# Side-chain swaps in a minibinder against SufBD

The target is the SufBD protein from Oscillospiraceae, or possibly one domain of it.

Target sequence: MLEREIGAHVALLTGKDAGAAYASLLALEAESRESDAVFGWFDDFAAMLAHKSSFVRMRGLRLVAANAQWDRDGKVDRALGDYLACVEDPKPIVARQCIQHLWLIGEARPDLKPVLKRALRQADASRYAPSMAPLVEADRNEALDRLLAAE

Starting binder sequence: MKEKEEEDLEEELEKEFAGKSDDEAKKKLKKIFKKVYDKESKKAGPAQKKALKNFKEKIDSIFDAFKKQKMSGQDLMIIMLEVYEDFKDELKQ

Computed backbone of the complex, before any changes:
């Protein structure tokens, strides 16, 4: 993927067109699995973790996780607090996405697994509606199992 | 905070996706959003016609693009929910 194409996709992540934003997310995630080409925008993704829009926060956390494998500059470490705040995001759909994708950080940085596991164990799913809390809890248990299985 | 209607739809969608294949979930999404559109269309007066048209066009466009791209049912659900929330925000203006 060309650098100008990546920049165009990144701009769409915070734009008005939800379909284009999610198509761009999927394209950027696919490139991030194949190469470090997207990593140059890591700071943009980290900034999205505190965005007022829950959908922007969700796109940001997925790209932070997908690019953790390319970080040699301590960027994951500096973003980790904001990332883990999303484990208990006010919106359960954001929390679920965060929990489901954090294994990518664990694989890129096995030394951070203790911090990831602690955050998962400390997260309180009972703050969500009764219909949503069991789903978040199941995600947490699966994420813990995944982190432990790779040890 | 979003309105109760938005929360109710999110809960319905998550429930419908539990234990289903992507193909089954996608078919149910189409049916659910057709019902959402029909319900909102019945409530709408002249002032809401533009927002309804925009909502319908975005939904149709996303399903058309989805046929041509590999996308999980969960991602499709999330996109559709964002489009719905944008629509409800337009109605408040």
């Amino acid at each position: 993927m060309l650098e100008r194409e990546i920049g165009a996709h990144v701009a769409l992540l915070t734009g008005k067109d939800a379909g284009a934003a999610y198509a761009s997310l999927l394209a950027l995630e696919a490139e991030s699995r194949e190469s470090d080409a997207v990593f140059g925008w890591f700071d943009d993704f980290a900034a999205m973790l505190a965005h007022k829009s829950s959908f922007v926060r969700m796109r940001g956390l997925r790209l932070v996780a997908a690019n953790a494998q390319w970080d040699r500059d301590g960027k994951v470490d500096r973003a980790l607090g904001d990332y883990l705040a999303c484990v208990e995001d006010p919106k359960p759909i954001v929390a679920r996405q965060c929990i489901q994708h954090l294994w990518l950080i664990g694989e890129a940085r096995p030394d951070l697994k203790p911090v990831l596991k602690r955050a998962l164990r400390q997260a309180d799913a009972s703050r969500y509606a009764p219909s949503m809390a069991p789903l978040v809890e199941a995600d947490r248990n699966e994420a813990l199992d995944r982190l432990l299985a790779a040890e | 905070m979003k309105e109760k209607e938005e929360e109710d739809l999110e809960e319905e969608l998550e429930k419908e996706f539990a234990g289903k294949s992507d193909d089954e979930a996608k078919k149910k999404l189409k049916k659910i959003f057709k019902k959402v559109y029909d319900k909102e269309s019945k409530k709408a007066g002249p002032a809401q016609k533009k927002a309804l048209k925009n909502f319908k066009e975005k939904i149709d466009s996303i399903f058309d693009a989805f046929k041509k791209q590999k996308m999980s049912g969960q991602d499709l659900m999330i996109i559709m929910l964002e489009v719905y929330e944008d629509f409800k925000d337009e109605l408040k203006q």

All structures and binding effects here are computed, and none has been measured.

## Binder helix 4 and the target surface around Tyr22

Trial 1. Swapping the binder's isoleucine 79 to leucine and glutamate 85 to aspartate: good idea or bad idea?

Prediction: Good idea; affinity rises. Ile79 rests on target Tyr22, while Leu79 also reaches Ala18 and Gly19, suggesting a closer fit. Asp85 stays against target Phe55 but loses the salt bridge to Lys91. Neither swap can take sole credit, and both pass into the current lead.

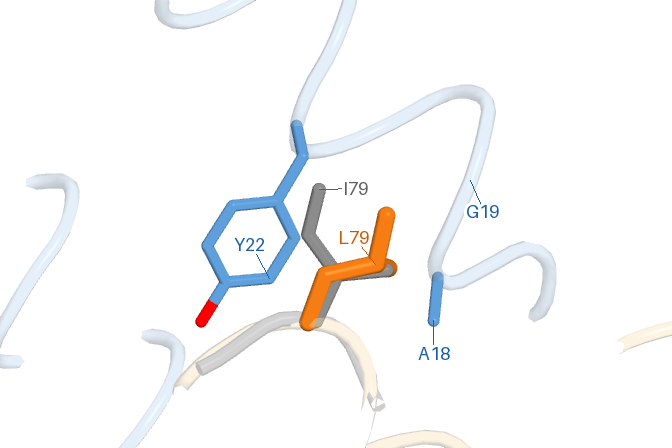
Isoleucine 79 to leucine beside Ala18, Gly19 and Tyr22, with the old side chain gray, the new one orange and target residues blue. Here and below, any dashes link polar atoms that lie close in one sampled model; the text counts only contacts that most of the models share.

Trial 2. How do glutamate 10 to isoleucine and leucine 79 to tryptophan rate?

Prediction: Very harmful, most likely. In helix 1, Ile10 trades a hydrogen bond to the backbone of target Ile93 for contact with Met132. Trp79 loses target Ala18, and the binder shifts position, perhaps to make room for the large ring.

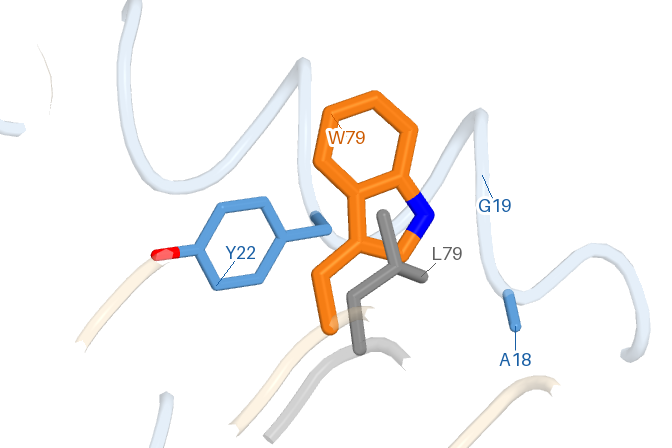
Leucine 79 to tryptophan, with target Ala18, Gly19 and Tyr22.

Trial 3. Which way does binding move with aspartate 38 to glutamate and glutamine 74 to glutamate?

Prediction: Nowhere; it stays about flat. Position 38, in helix 2, sits clear of the target. Position 74 moves its hydrogen bond from target Gln100 to Gln97, apparently an even exchange. Neither swap is kept.

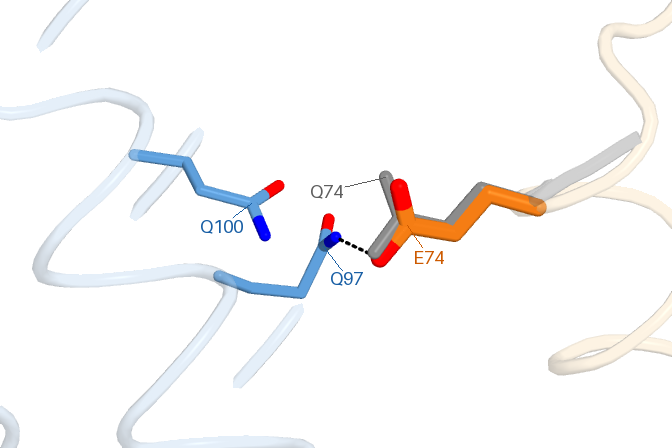
Glutamine 74 to glutamate, with target Gln97 and Gln100.

Trial 4. Do lysine 15 to alanine and leucine 79 to phenylalanine make the association less stable?

Prediction: Yes, it becomes less stable. Ala15, in helix 1, gives up lysine's contact with target Ser131. Phe79 meets the same target residues as leucine, so the cost may lie in the missing contact or in a rigid ring fitting less well.

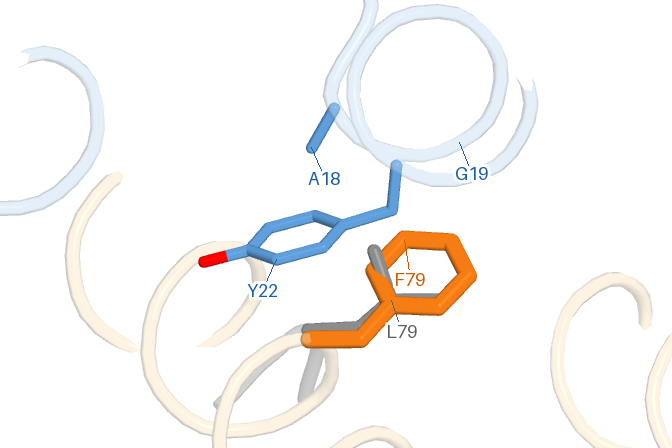
Leucine 79 to phenylalanine, with target Ala18, Gly19 and Tyr22.

Trial 5. Is binding better after isoleucine 78 to phenylalanine and aspartate 86 to asparagine?

Prediction: Not better; about unchanged. Phe78 keeps target Tyr22, Ile93 and Gln97 but exchanges Phe55 for Met58. Asp86 only grazes the target, whereas Asn86 hydrogen-bonds to the backbone of its Lys16. The effects may be small or may cancel, and the current lead stands.

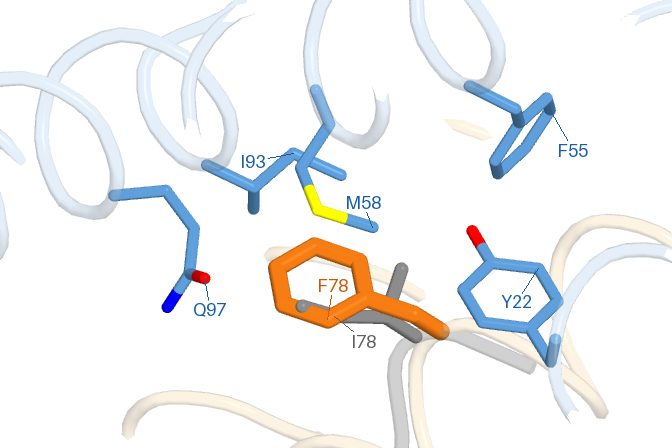
Isoleucine 78 to phenylalanine among target Tyr22, Phe55, Met58, Ile93 and Gln97.

## The edges of the interface

Trial 6. Are lysine 15 to glutamine and aspartate 86 to asparagine worth making?

Prediction: Probably, yes; binding gains. Where Lys15 simply leans on target Ser131, Gln15 hydrogen-bonds to its backbone. Asn86 again bonds to the backbone of target Lys16. Amides can both donate and accept hydrogen bonds, which plausibly suits these exposed loops. Asn86 brought no net gain alongside Phe78, so Gln15 may matter more, though neither is tested alone. Both join the current lead.

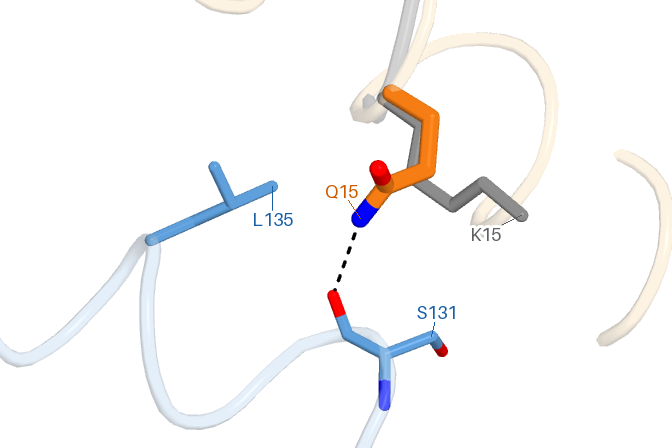
Lysine 15 to glutamine, with target Ser131 and Leu135.

Trial 7. Glutamine 69 to valine with glutamate 90 to aspartate: good idea or bad idea?

Prediction: Neither, really; binding holds steady. Position 69 lies in a binder loop and position 90 late in helix 4. Neither engages the target consistently before or after, and the swaps are left behind.

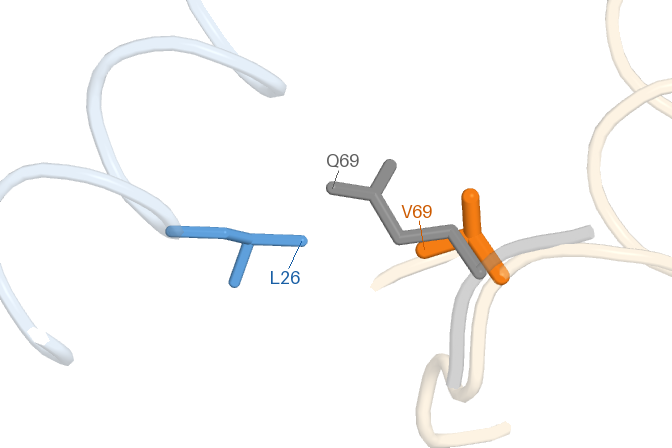
Glutamine 69 to valine, with target Leu26.

Trial 8. How do glutamate 7 to aspartate and glutamate 12 to lysine rate?

Prediction: Neutral, most likely. Both helix 1 positions start out away from the target, and afterwards Asp7 merely brushes its Lys91. Binder Glu10 picks up contact with target Ile93, including a backbone hydrogen bond, without evident benefit. The current lead is unchanged.

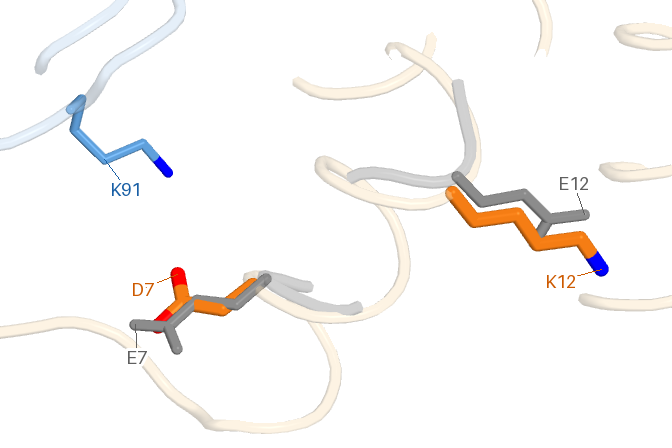
Glutamate 7 to aspartate and glutamate 12 to lysine, with target Lys91.

## Binder helix 4 and target Phe55

Trial 9. Which way does binding move with leucine 79 to glutamine and glutamate 82 to histidine?

Prediction: Downward. Polar Gln79 keeps target Tyr22 but loses Ala18. His82 still lies against target Ala18 and Phe55 but, lacking a negative charge, forms no salt bridge with Arg59. Either loss could explain the fall.

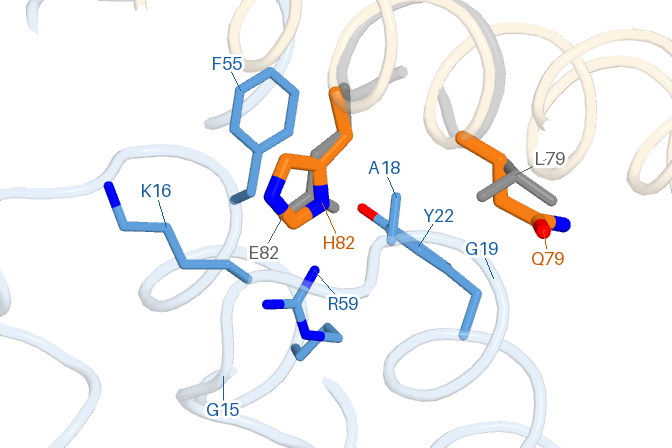
Leucine 79 to glutamine and glutamate 82 to histidine, with target residues including Ala18, Tyr22, Phe55 and Arg59.

Trial 10. Do leucine 81 to asparagine and glutamate 82 to aspartate make the association less stable?

Prediction: Yes, much less stable. The variant cannot be placed reliably on the target, so explanations rest on the old contacts. Leu81 covers target Phe55, a job ill suited to small, polar asparagine. Aspartate keeps the charge at 82 but may be too short to reach target Arg59.

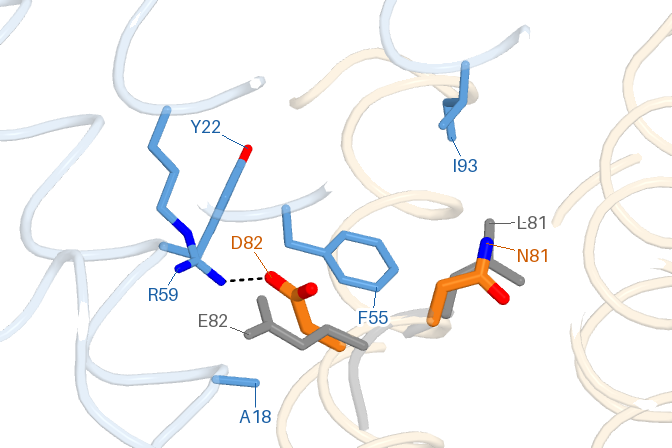
Leucine 81 to asparagine and glutamate 82 to aspartate, with target Ala18, Tyr22, Phe55, Arg59 and Ile93.

## Binder helices 1 and 4 and their polar partners

Trial 11. Is binding better after glutamate 10 to phenylalanine and glutamate 11 to tryptophan?

Prediction: No, it is worse. Phe10 forfeits the salt bridge with target Lys91. Glu11 hydrogen-bonds to target Ser131 and rests on Met132, while Trp11 only skims Met132 and Leu135. Binder Glu14 and Gln15 lose contacts too, suggesting that the rings unsettle this stretch of helix 1.

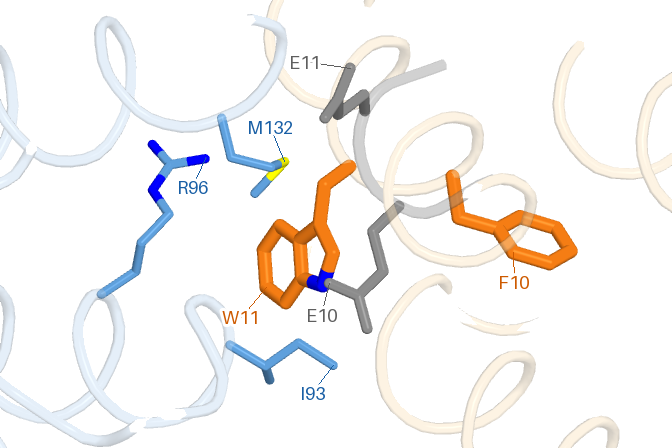
Glutamate 10 to phenylalanine and glutamate 11 to tryptophan near target Ile93, Arg96 and Met132, with the old binder laid onto the new pose.

Trial 12. Are glutamate 14 to arginine and glutamate 82 to lysine worth making?

Prediction: Probably not; binding falls sharply. In the current lead, Glu14 pairs with target Arg96 and Glu82 with target Arg59. Reversing both charges would set positive against positive at each site, a likely reason why no dependable arrangement of the complex emerges.

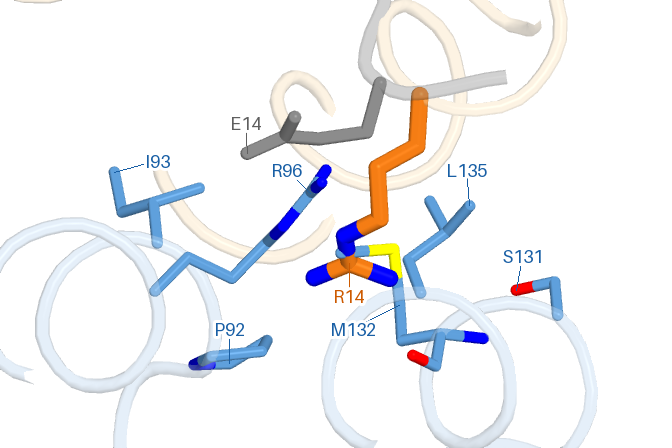
Glutamate 14 to arginine near target Ile93, Arg96 and Met132, with the variant laid onto the earlier design's pose.

Trial 13. Glutamine 74 to asparagine with valine 83 to proline: good idea or bad idea?

Prediction: Bad idea; binding drops steeply. The binder's placement becomes uncertain. Shorter Asn74 may miss Gln74's partner, target Gln100. Val83 hardly meets target Ala18, but proline lacks the backbone hydrogen a helix needs and could distort helix 4, making it the likelier cause.

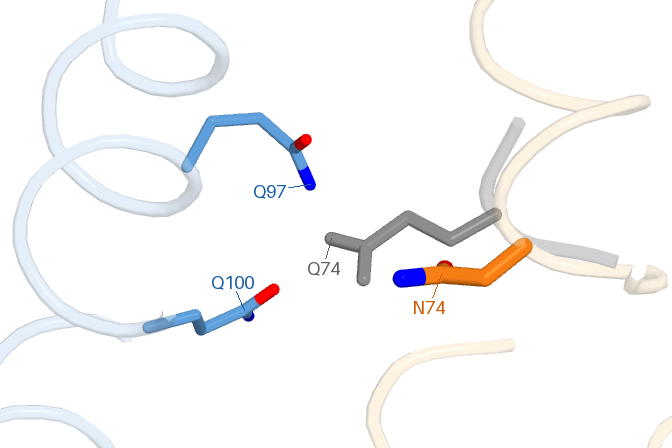
Glutamine 74 to asparagine, with target Gln97 and Gln100.

Trial 14. How do glutamate 11 to valine and lysine 70 to phenylalanine rate?

Prediction: Neutral, most likely. Val11 loses the hydrogen bond to target Ser131 but stays on Met132, so that bond seems dispensable. In the binder loop, Lys70 stands apart from the target and Phe70 just reaches its Leu26. Neither swap is carried forward.

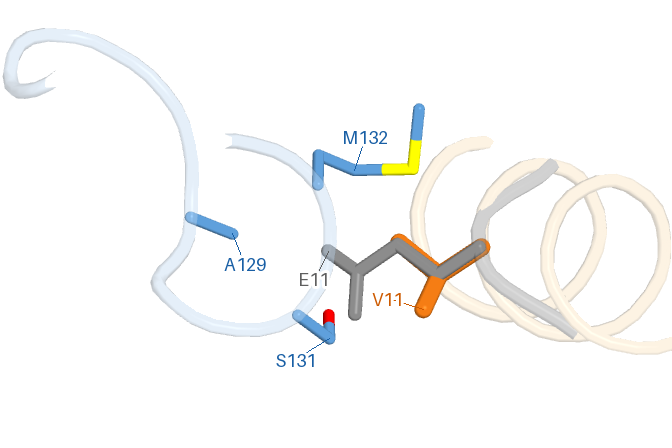
Glutamate 11 to valine, with target Ala129, Ser131 and Met132.

## Around the target's arginines

Trial 15. Which way does binding move with glutamate 14 to tyrosine and glutamate 82 to valine?

Prediction: Far downward. No trustworthy fit is found. Tyrosine might cover target Ile93 and Met132 as Glu14 does, but neither new residue can form a salt bridge with target Arg96 or Arg59. Removing charge, like reversing it, appears costly.

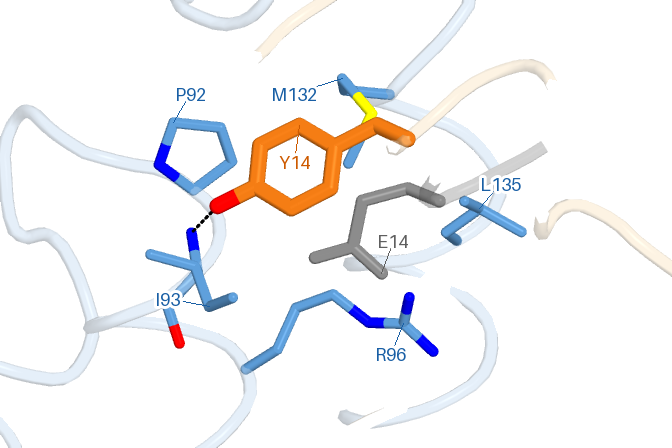
Glutamate 14 to tyrosine, with target Pro92, Ile93, Arg96, Met132 and Leu135.

Trial 16. Do glutamine 74 to leucine and glutamate 82 to tyrosine make the association less stable?

Prediction: Yes, greatly so. Leucine cannot make Gln74's hydrogen bond to target Gln100. Tyrosine removes the charge facing target Arg59 and may crowd Ala18 and Phe55. With the variant's position unresolved, these remain inferences.

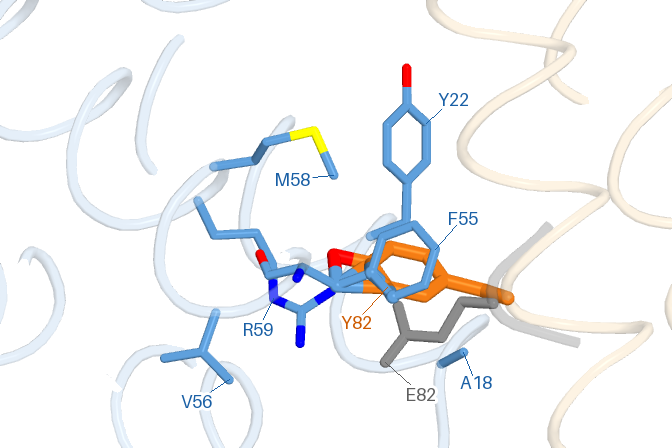
Glutamate 82 to tyrosine, with target residues including Ala18, Tyr22, Phe55 and Arg59.

Trial 17. Is binding better after glutamine 69 to leucine and glutamate 82 to isoleucine?

Prediction: No, it is far worse. Again the binder finds no convincing placement. Position 69 lies off the interface and tolerated valine in trial 7, so suspicion falls on Ile82, which offers nonpolar surface but no charge for target Arg59.

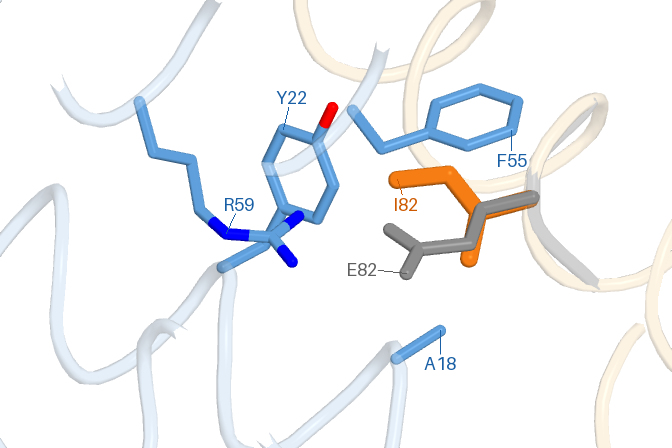
Glutamate 82 to isoleucine near target Ala18, Tyr22, Phe55 and Arg59, with the variant laid onto the earlier design's pose.

## The whole interface

The best design overall comes from trial 6 and carries Gln15, Leu79, Asp85 and Asn86. Its interface is modelled with confidence, and it is predicted to bind better than the starting design.

Final binder sequence: MKEKEEEDLEEELEQEFAGKSDDEAKKKLKKIFKKVYDKESKKAGPAQKKALKNFKEKIDSIFDAFKKQKMSGQDLMILMLEVYDNFKDELKQ

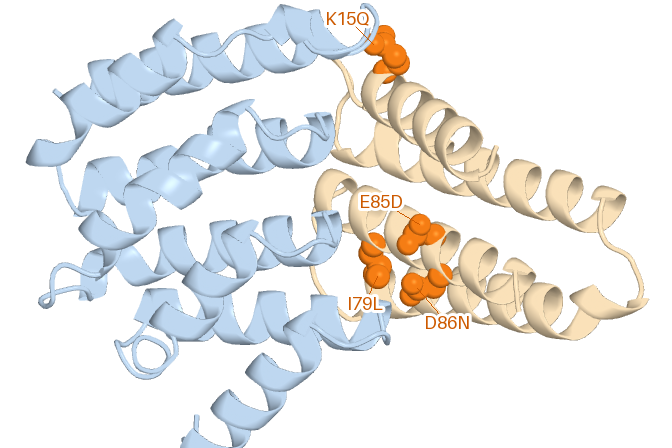
The final complex, with the target pale blue, the binder pale orange and side chains that differ from the start as orange spheres.

The predictions favor a nonpolar strip on binder helix 4, with Ile78, Leu79 and Leu81 covering target Ala18, Tyr22, Phe55 and Met58. Phenylalanine appears tolerable at 78, while leucine fares best at 79.

They also favor acids facing the target's positive charges: binder Glu82 with Arg59, Glu14 with Arg96, Glu10 with Lys91 and, though untested, Asp75 with Arg62. The case is strongest for Glu82, since every variant replacing it is predicted to bind worse, although each carries a second swap. At the edges, the models favor binder Gln15 and Asn86 bonding to target backbone, a hydrogen-bonding side chain at 74, and a modest-sized one at 11 against target Met132.

The predictions argue against losing the acids at binder positions 10, 14 and 82, shortening Glu82, placing large rings at 10, 11 or 79, making 79 or 81 polar, and putting proline inside helix 4.